Side-chain substitutions in a minibinder against prefoldin subunit beta

The target is prefoldin subunit beta from Candidatus Pacearchaeota.

Target sequence: MDQEKIQELQVLERNLQNFSMQRQAFQMELNEAENALNEIKNSSSDIYKMTGTIMIKADKEKTVKELEEKKKLLEMRISSIEKQESLVSSNAEKIRKEIEKDKK

Starting minibinder: SSISEADRRRLIELLRERFRGVRAEELRRAIKALKALLAEDDNSLEIIFLVGSGSIKAKSKEQKKEVLRIIIEMAEEALKEAEKAEA

Backbone model:
Amino acid sequence: MDQEKIQELQVLERNLQNFSMQRQAFQMELNEAENALNEIKNSSSDIYKMTGTIMIKADKEKTVKELEEKKKLLEMRISSIEKQESLVSSNAEKIRKEIEKDKK
Amino acid sequence: SSISEADRRRLIELLRERFRGVRAEELRRAIKALKALLAEDDNSLEIIFLVGSGSIKAKSKEQKKEVLRIIIEMAEEALKEAEKAEA
Repeated sequence: MDQEKIQELQVLERNLQNFSMQRQAFQMELNEAENALNEIKNSSSDIYKMTGTIMIKADKEKTVKELEEKKKLLEMRISSIEKQESLVSSNAEKIRKEIEKDKK
Repeated sequence: SSISEADRRRLIELLRERFRGVRAEELRRAIKALKALLAEDDNSLEIIFLVGSGSIKAKSKEQKKEVLRIIIEMAEEALKEAEKAEA
């Protein structure tokens, strides 16, 4: 009984760590996309984009659209992970309290 | 003046990832194209370079050339590694 709860808690904690790492990586990508958008929108600078290994002069409006789409996708992925983290964290806390009760 | 040390380190990091595992033939073509771009007489004073997930703003002709030289150097380093792997 307690062995099964301990094993379940270990799985939940591993999942929570994996979700947290994914969220942090996506948040970093989101921050970088937001920085690029800000620089492009606040400037009349020419844009050179590396596609594969080739540097190509990029269209401003197309590039803004692509970055805004990437931003939306990253926001959705982060929101989904945050919901999963909240559920896993709640379940893990419930199991921790059950284990603590059994030890008393 | 030069681009910031932070921008330089970030650019190098992005380029290492971008060029990882790229075959030597592709890198040779890329280096040739980059050198041609470096040699162009361009009147643009400000350029935004988008590399992977990052952006680097060059605020002068000198900074534009500096960014292109860094890209060429990193491609040349990757080419040496690709040539070893393909030998």

All structures and effects on binding described here are computed, and none comes from an experiment.

1. I48F is predicted to be strongly deleterious relative to the starting design, which is the current lead. Binder I48, in the first strand, makes backbone hydrogen bonds with target D46 and Y48, while its side chain rests against target E39, I40 and S45. With phenylalanine, the complex cannot be modelled reliably. A rigid ring may fit poorly in the space that isoleucine occupies.

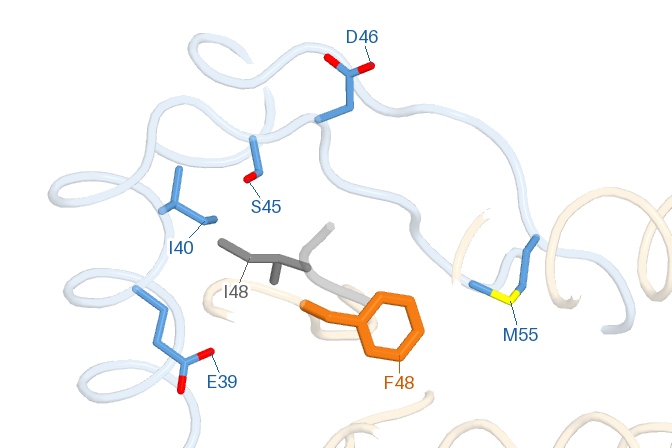
I48F near target E39, I40, S45, D46 and M55, with the old side chain in gray, the new one in orange and target residues in blue. The close-ups each come from a single predicted structure, whose polar contacts are dashed; the text counts only contacts that most of the models share.

2. I48Y also underperforms badly in silico, and its placement on the target is uncertain. Tyrosine adds a hydroxyl that could in principle reach target E39 or S45, but it brings the same bulky ring. Together, the two aromatic candidates suggest that this site prefers a compact aliphatic side chain.

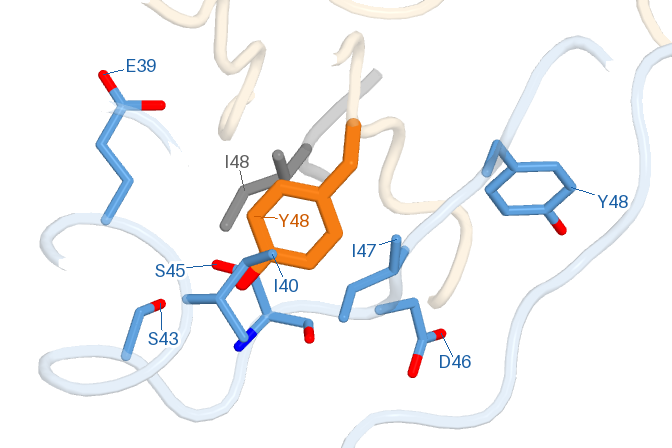
I48Y laid onto the lead's pose, with target E39, I40, S43 and S45 through Y48.

3. A30H is computed to be unfavorable. Binder A30, in the second helix, touches T53 in a target loop. Histidine keeps that contact, adds a hydrogen bond to the same residue and reaches target I54, but binder E26 stops packing against target T53. The larger side chain may disturb its neighbor, so an added hydrogen bond need not improve the interface.

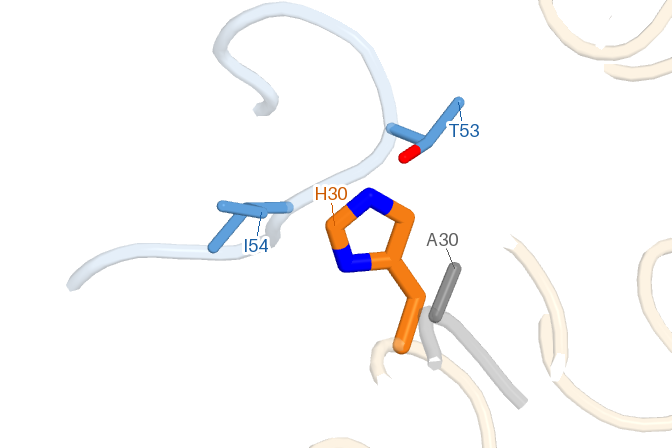
A30H beside target T53 and I54.

4. S55D gives a large predicted loss. In the binder's second strand, S55 lies against target A36 and hydrogen-bonds to target E39. No dependable binding mode emerges for the variant. Aspartate is larger, cannot normally donate that hydrogen bond and would put a negative charge beside a glutamate, any of which could contribute.

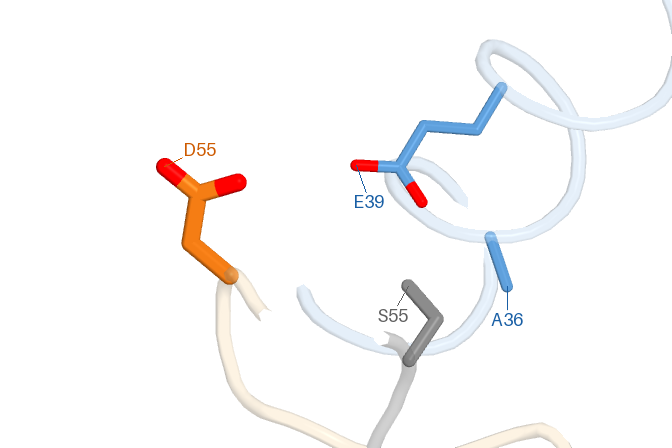
S55D superimposed on the lead's pose, with target A36 and E39.

5. F49D is predicted to be highly deleterious. Binder F49, in the first strand, lays its ring against Y48 and M55 of the target's strands. The aspartate variant has no trustworthy docked structure. Burying a carboxylate against aromatic and methionine side chains would be costly, and the ring's nonpolar surface is gone as well.

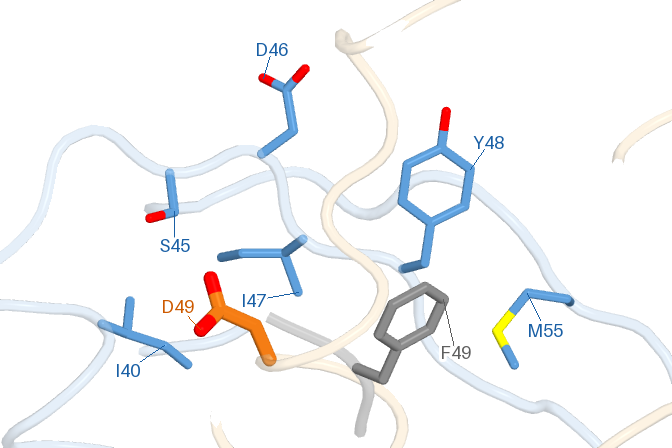
F49D laid onto the lead's pose, with target I40, S45 through Y48 and M55.

6. L15F underperforms the current lead in silico. Leucine at this position in the binder's first helix contacts target M50, and so does phenylalanine. The extra bulk finds no new partner, but the contacts alone do not explain the loss.

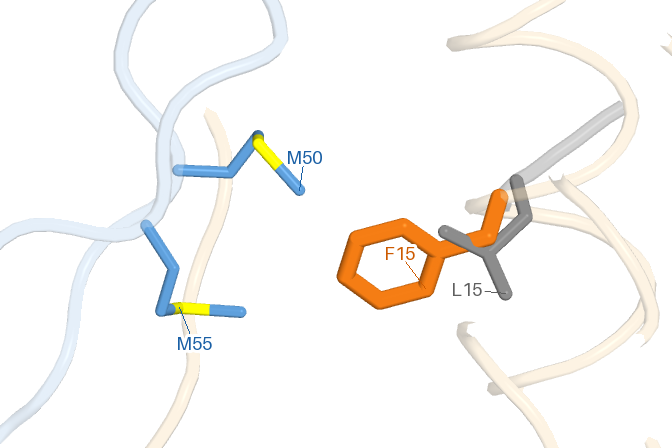
L15F with target M50 and M55.

7. For F49T, the predicted loss is large, and the model cannot place the binder with confidence. Threonine is uncharged and generally suits strands, yet it is much too short to replace a ring lying across target Y48 and M55. Taken with F49D, this points to lost hydrophobic coverage as the shared problem.

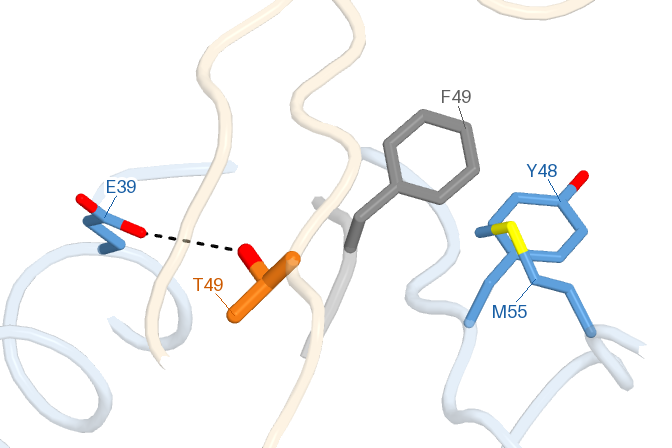
F49T with target E39, Y48 and M55.

8. S44Y is computed to be very unfavorable. Binder S44 sits in the loop leading into the first strand and hydrogen-bonds to target D46. The variant's binding mode is unresolved. Tyrosine also has a hydroxyl, but holds it much farther from the backbone, so it may miss that partner or crowd the loop.

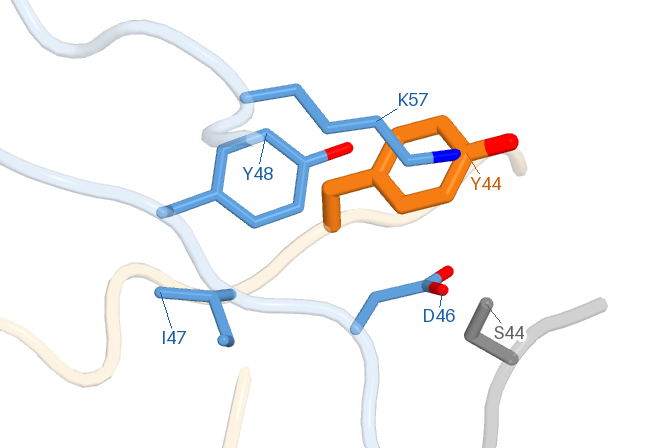
S44Y superimposed on the lead's pose, with target D46, I47, Y48 and K57.

9. S55N falls far below the current lead in silico, again without a reliable complex. Asparagine is neutral and can donate a hydrogen bond, so charge repulsion cannot account for both results at binder position 55. More likely, the space beside target A36 and E39 suits something as small as serine.

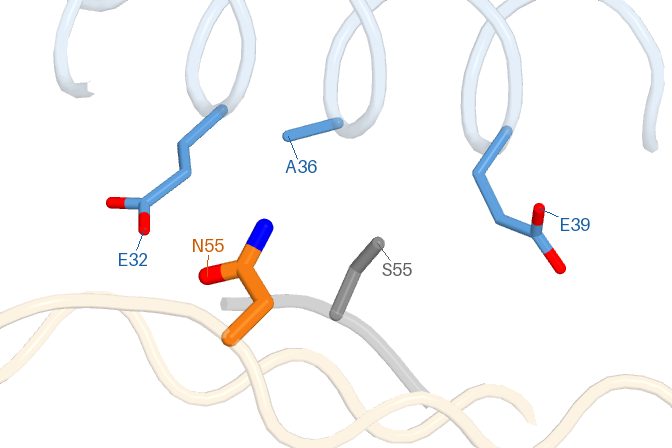
S55N with target E32, A36 and E39.

10. L50N brings a large predicted loss. Binder L50 continues the strand pairing through backbone hydrogen bonds with target Y48 and M50, and its side chain nestles against target I40, I47 and K49. Where the asparagine variant sits is uncertain. Although similar in size to leucine, asparagine would bring a polar amide into largely nonpolar surroundings, which probably explains the result.

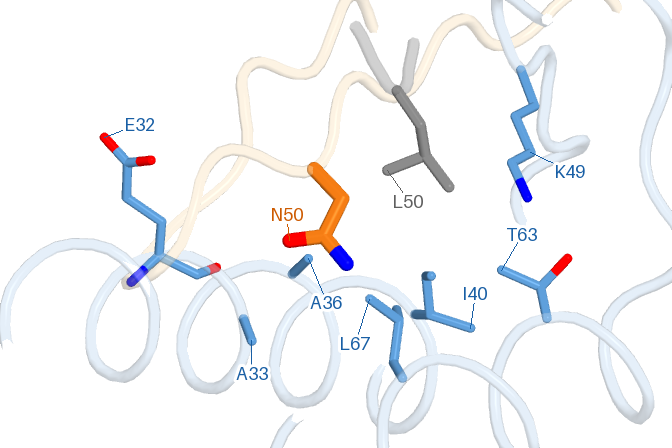
L50N laid onto the lead's pose, with target E32, A33, A36, I40, K49, T63 and L67.

11. V51F is predicted to be beneficial and becomes the current lead. Valine, in the binder's first strand, touches only target M50, whereas phenylalanine also reaches target M55. Binder R18 gains a hydrogen bond to the target M50 backbone and contact with target G52, and binder S53 meets target A33. Binder L15, A30 and L50 lose contact with target M50, T53 and I47, respectively. Aromatic rings pair well with methionine, but the gain could also come from this wider rearrangement.

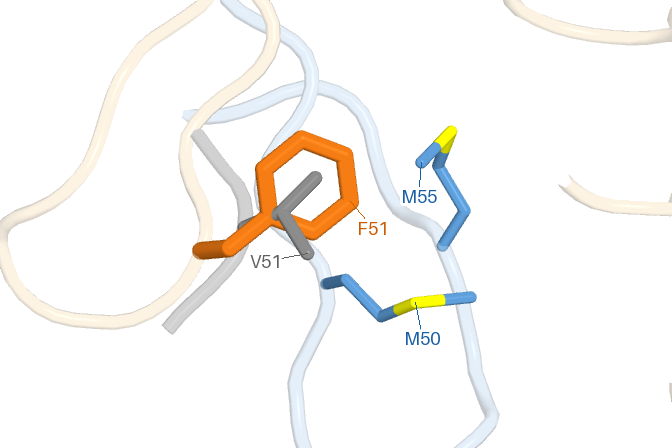
V51F with target M50 and M55.

12. F51L is computed to be unfavorable against the new lead. Leucine keeps target M50 but no longer reaches target M55. Binder S53 also loses target A33, while binder L50 regains target I47. In this background, the ring's longer reach appears to be useful, so F51 stays.

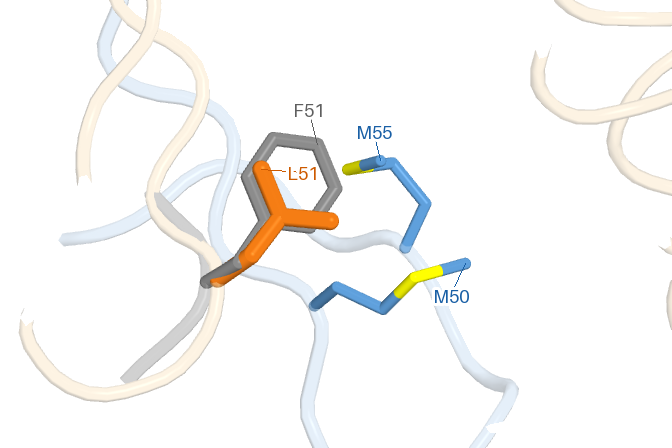
F51L with target M50 and M55.

13. K57N is predicted to be strongly deleterious. In the current lead, K57 on the binder's second strand forms a salt bridge with target E39. The variant yields no convincing arrangement of the two chains. Asparagine lacks both the length and the positive charge of lysine, which plausibly matters next to this acidic side chain.

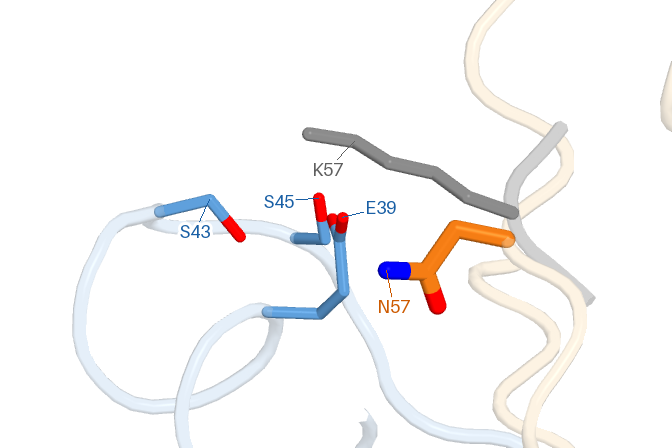
K57N superimposed on the lead's pose, with target E39, S43 and S45.

14. I48E underperforms by a wide margin in silico. The backbone hydrogen bonds to target D46 and Y48 survive, but isoleucine's packing against target E39, I40 and S45 disappears, and the new carboxylate lies close to that of E39. Binder L50 regains target I47, while binder F19 loses target M50. Strand pairing alone seems unable to offset lost packing and a nearby like charge.

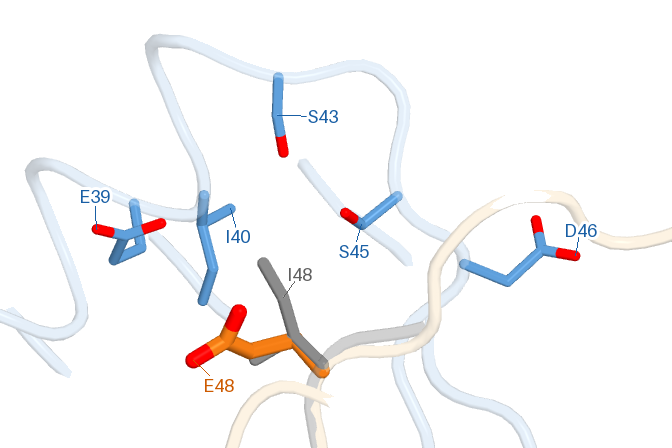
I48E with target E39, I40, S43, S45 and D46.

15. S53T yields a predicted gain and joins V51F in the current lead. In the loop between the binder's strands, serine contacts target E32 and A33 and hydrogen-bonds to target K70. Threonine lies against target E29, E32, A33 and K70, and its hydrogen bond goes to E32 instead. The added methyl probably fills out the fit against the target helices while preserving a hydroxyl for polar pairing.

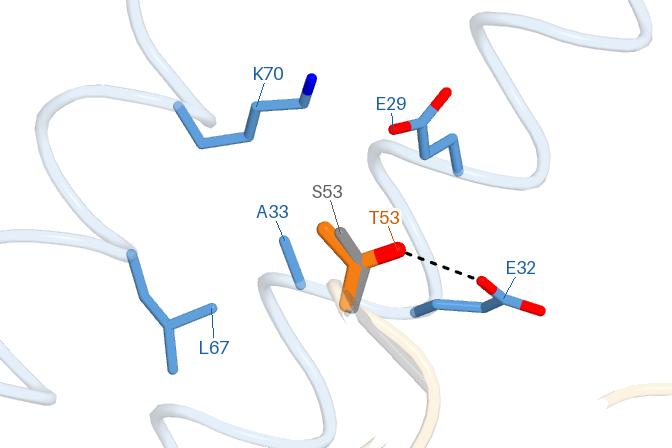
S53T with target E29, E32, A33, L67 and K70.

16. G54F outperforms the current lead in silico and is carried forward. Glycine, in the binder's second strand, only grazes target E32, whereas phenylalanine makes a real packing contact with it. Binder R10, E26 and S55 gain packing with target M28, T53 and A36, respectively. Binder R18 and L34 lose packing with target G52 and M55, and binder E46 loses its hydrogen bond to target S45. The ring may cover the glutamate's nonpolar stem, and replacing glycine may also steady the strand.

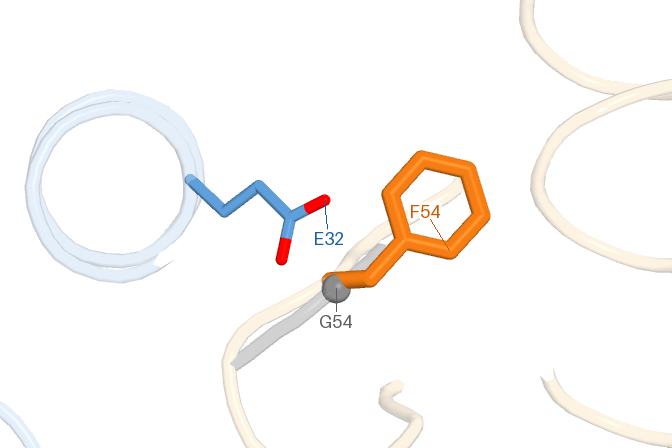
G54F beside target E32.

17. I48K is computed to be highly unfavorable, with no reliable model of the complex. A positive charge might seem a good match for target E39, yet lysine fares poorly, as glutamate and both aromatic residues do. The common explanation is probably that binder position 48 depends on isoleucine's branched, nonpolar shape against target I40 and its neighbors.

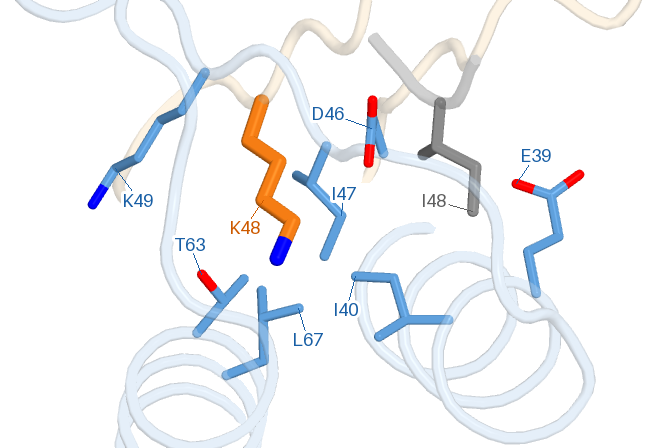
I48K laid onto the lead's pose, with target E39, I40, D46, I47, K49, T63 and L67.

18. F51V, a return to the starting residue, is predicted to be neutral, and the current lead keeps F51. By now the ring contacts only target M50. Valine scarcely reaches that residue, but binder L15 regains target M50 and binder A30 regains target T53, which may compensate. The earlier advantage of phenylalanine thus seems to depend on the background, and is no longer evident with S53T and G54F present.

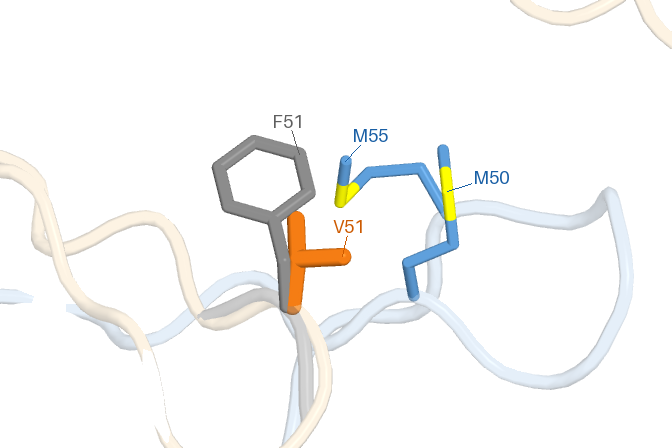
F51V with target M50 and M55.

19. F19Y makes essentially no difference in silico and is not adopted. Binder F19, in the first helix, contacts target M50 and T53. Tyrosine gives up M50, keeps T53 and adds a hydrogen bond to its backbone. Binder L15, A30 and I71 pick up target M50, T53 and M55, respectively, while binder R10 loses target M28 and binder E26 loses its hydrogen bond to target T53. These exchanges appear to cancel.

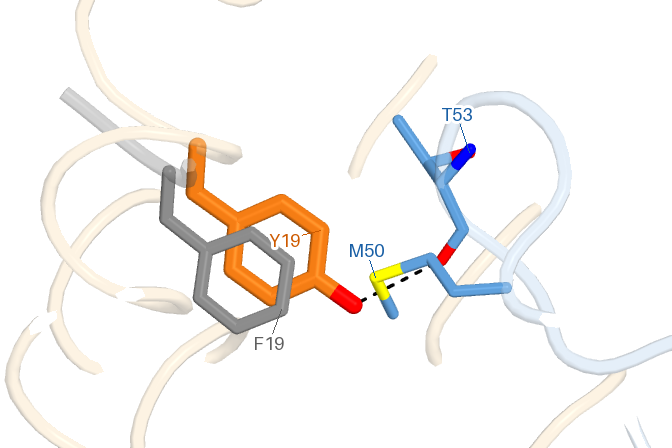
F19Y with target M50 and T53.

The best design overall is candidate 16, carrying V51F, S53T and G54F. It far outperforms the starting design in silico, and its interface is modelled with confidence.

Final minibinder: SSISEADRRRLIELLRERFRGVRAEELRRAIKALKALLAEDDNSLEIIFLFGTFSIKAKSKEQKKEVLRIIIEMAEEALKEAEKAEA

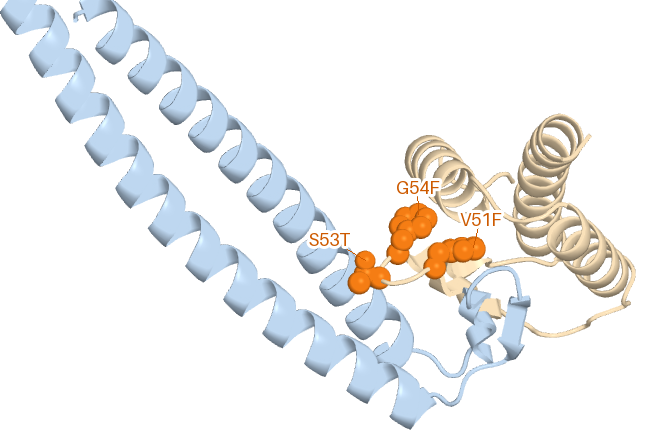
The whole final complex, with the target in pale blue, the binder in pale orange and side chains that differ from the start as orange spheres.

The predictions favor a binder that pairs a strand with the target's D46–M50 strand and supports it with well-fitted hydrophobic side chains. Binder I48 and L50 supply the backbone hydrogen bonds. Position 48 is best served by isoleucine against target I40, position 49 by a large nonpolar ring over target Y48 and M55, and position 50 by a nonpolar residue such as leucine. Position 51 accepts phenylalanine or valine in the final background.

Along the target's helical face, the models favor threonine at binder position 53, phenylalanine at 54 against target E32, and a small serine at 55 beside target A36 and E39. Binder R10 forms a salt bridge with target E32, though it is not varied here. Binder K57 and S44 are worth keeping given the predicted cost of replacing them, even though their polar contacts are not evident in the final model. Around target M50 through T53, binder R18, F19, V22 and E26 complete the interface, and position 19 tolerates tyrosine.

The predictions argue against aromatic or charged residues at binder position 48, small polar residues at 49 or 50, acidic groups near target E39, and added bulk at 15, 30, 44 or 55. The computed gains instead come from adding nonpolar surface around the turn between the binder's strands, while leaving the paired strand's core intact.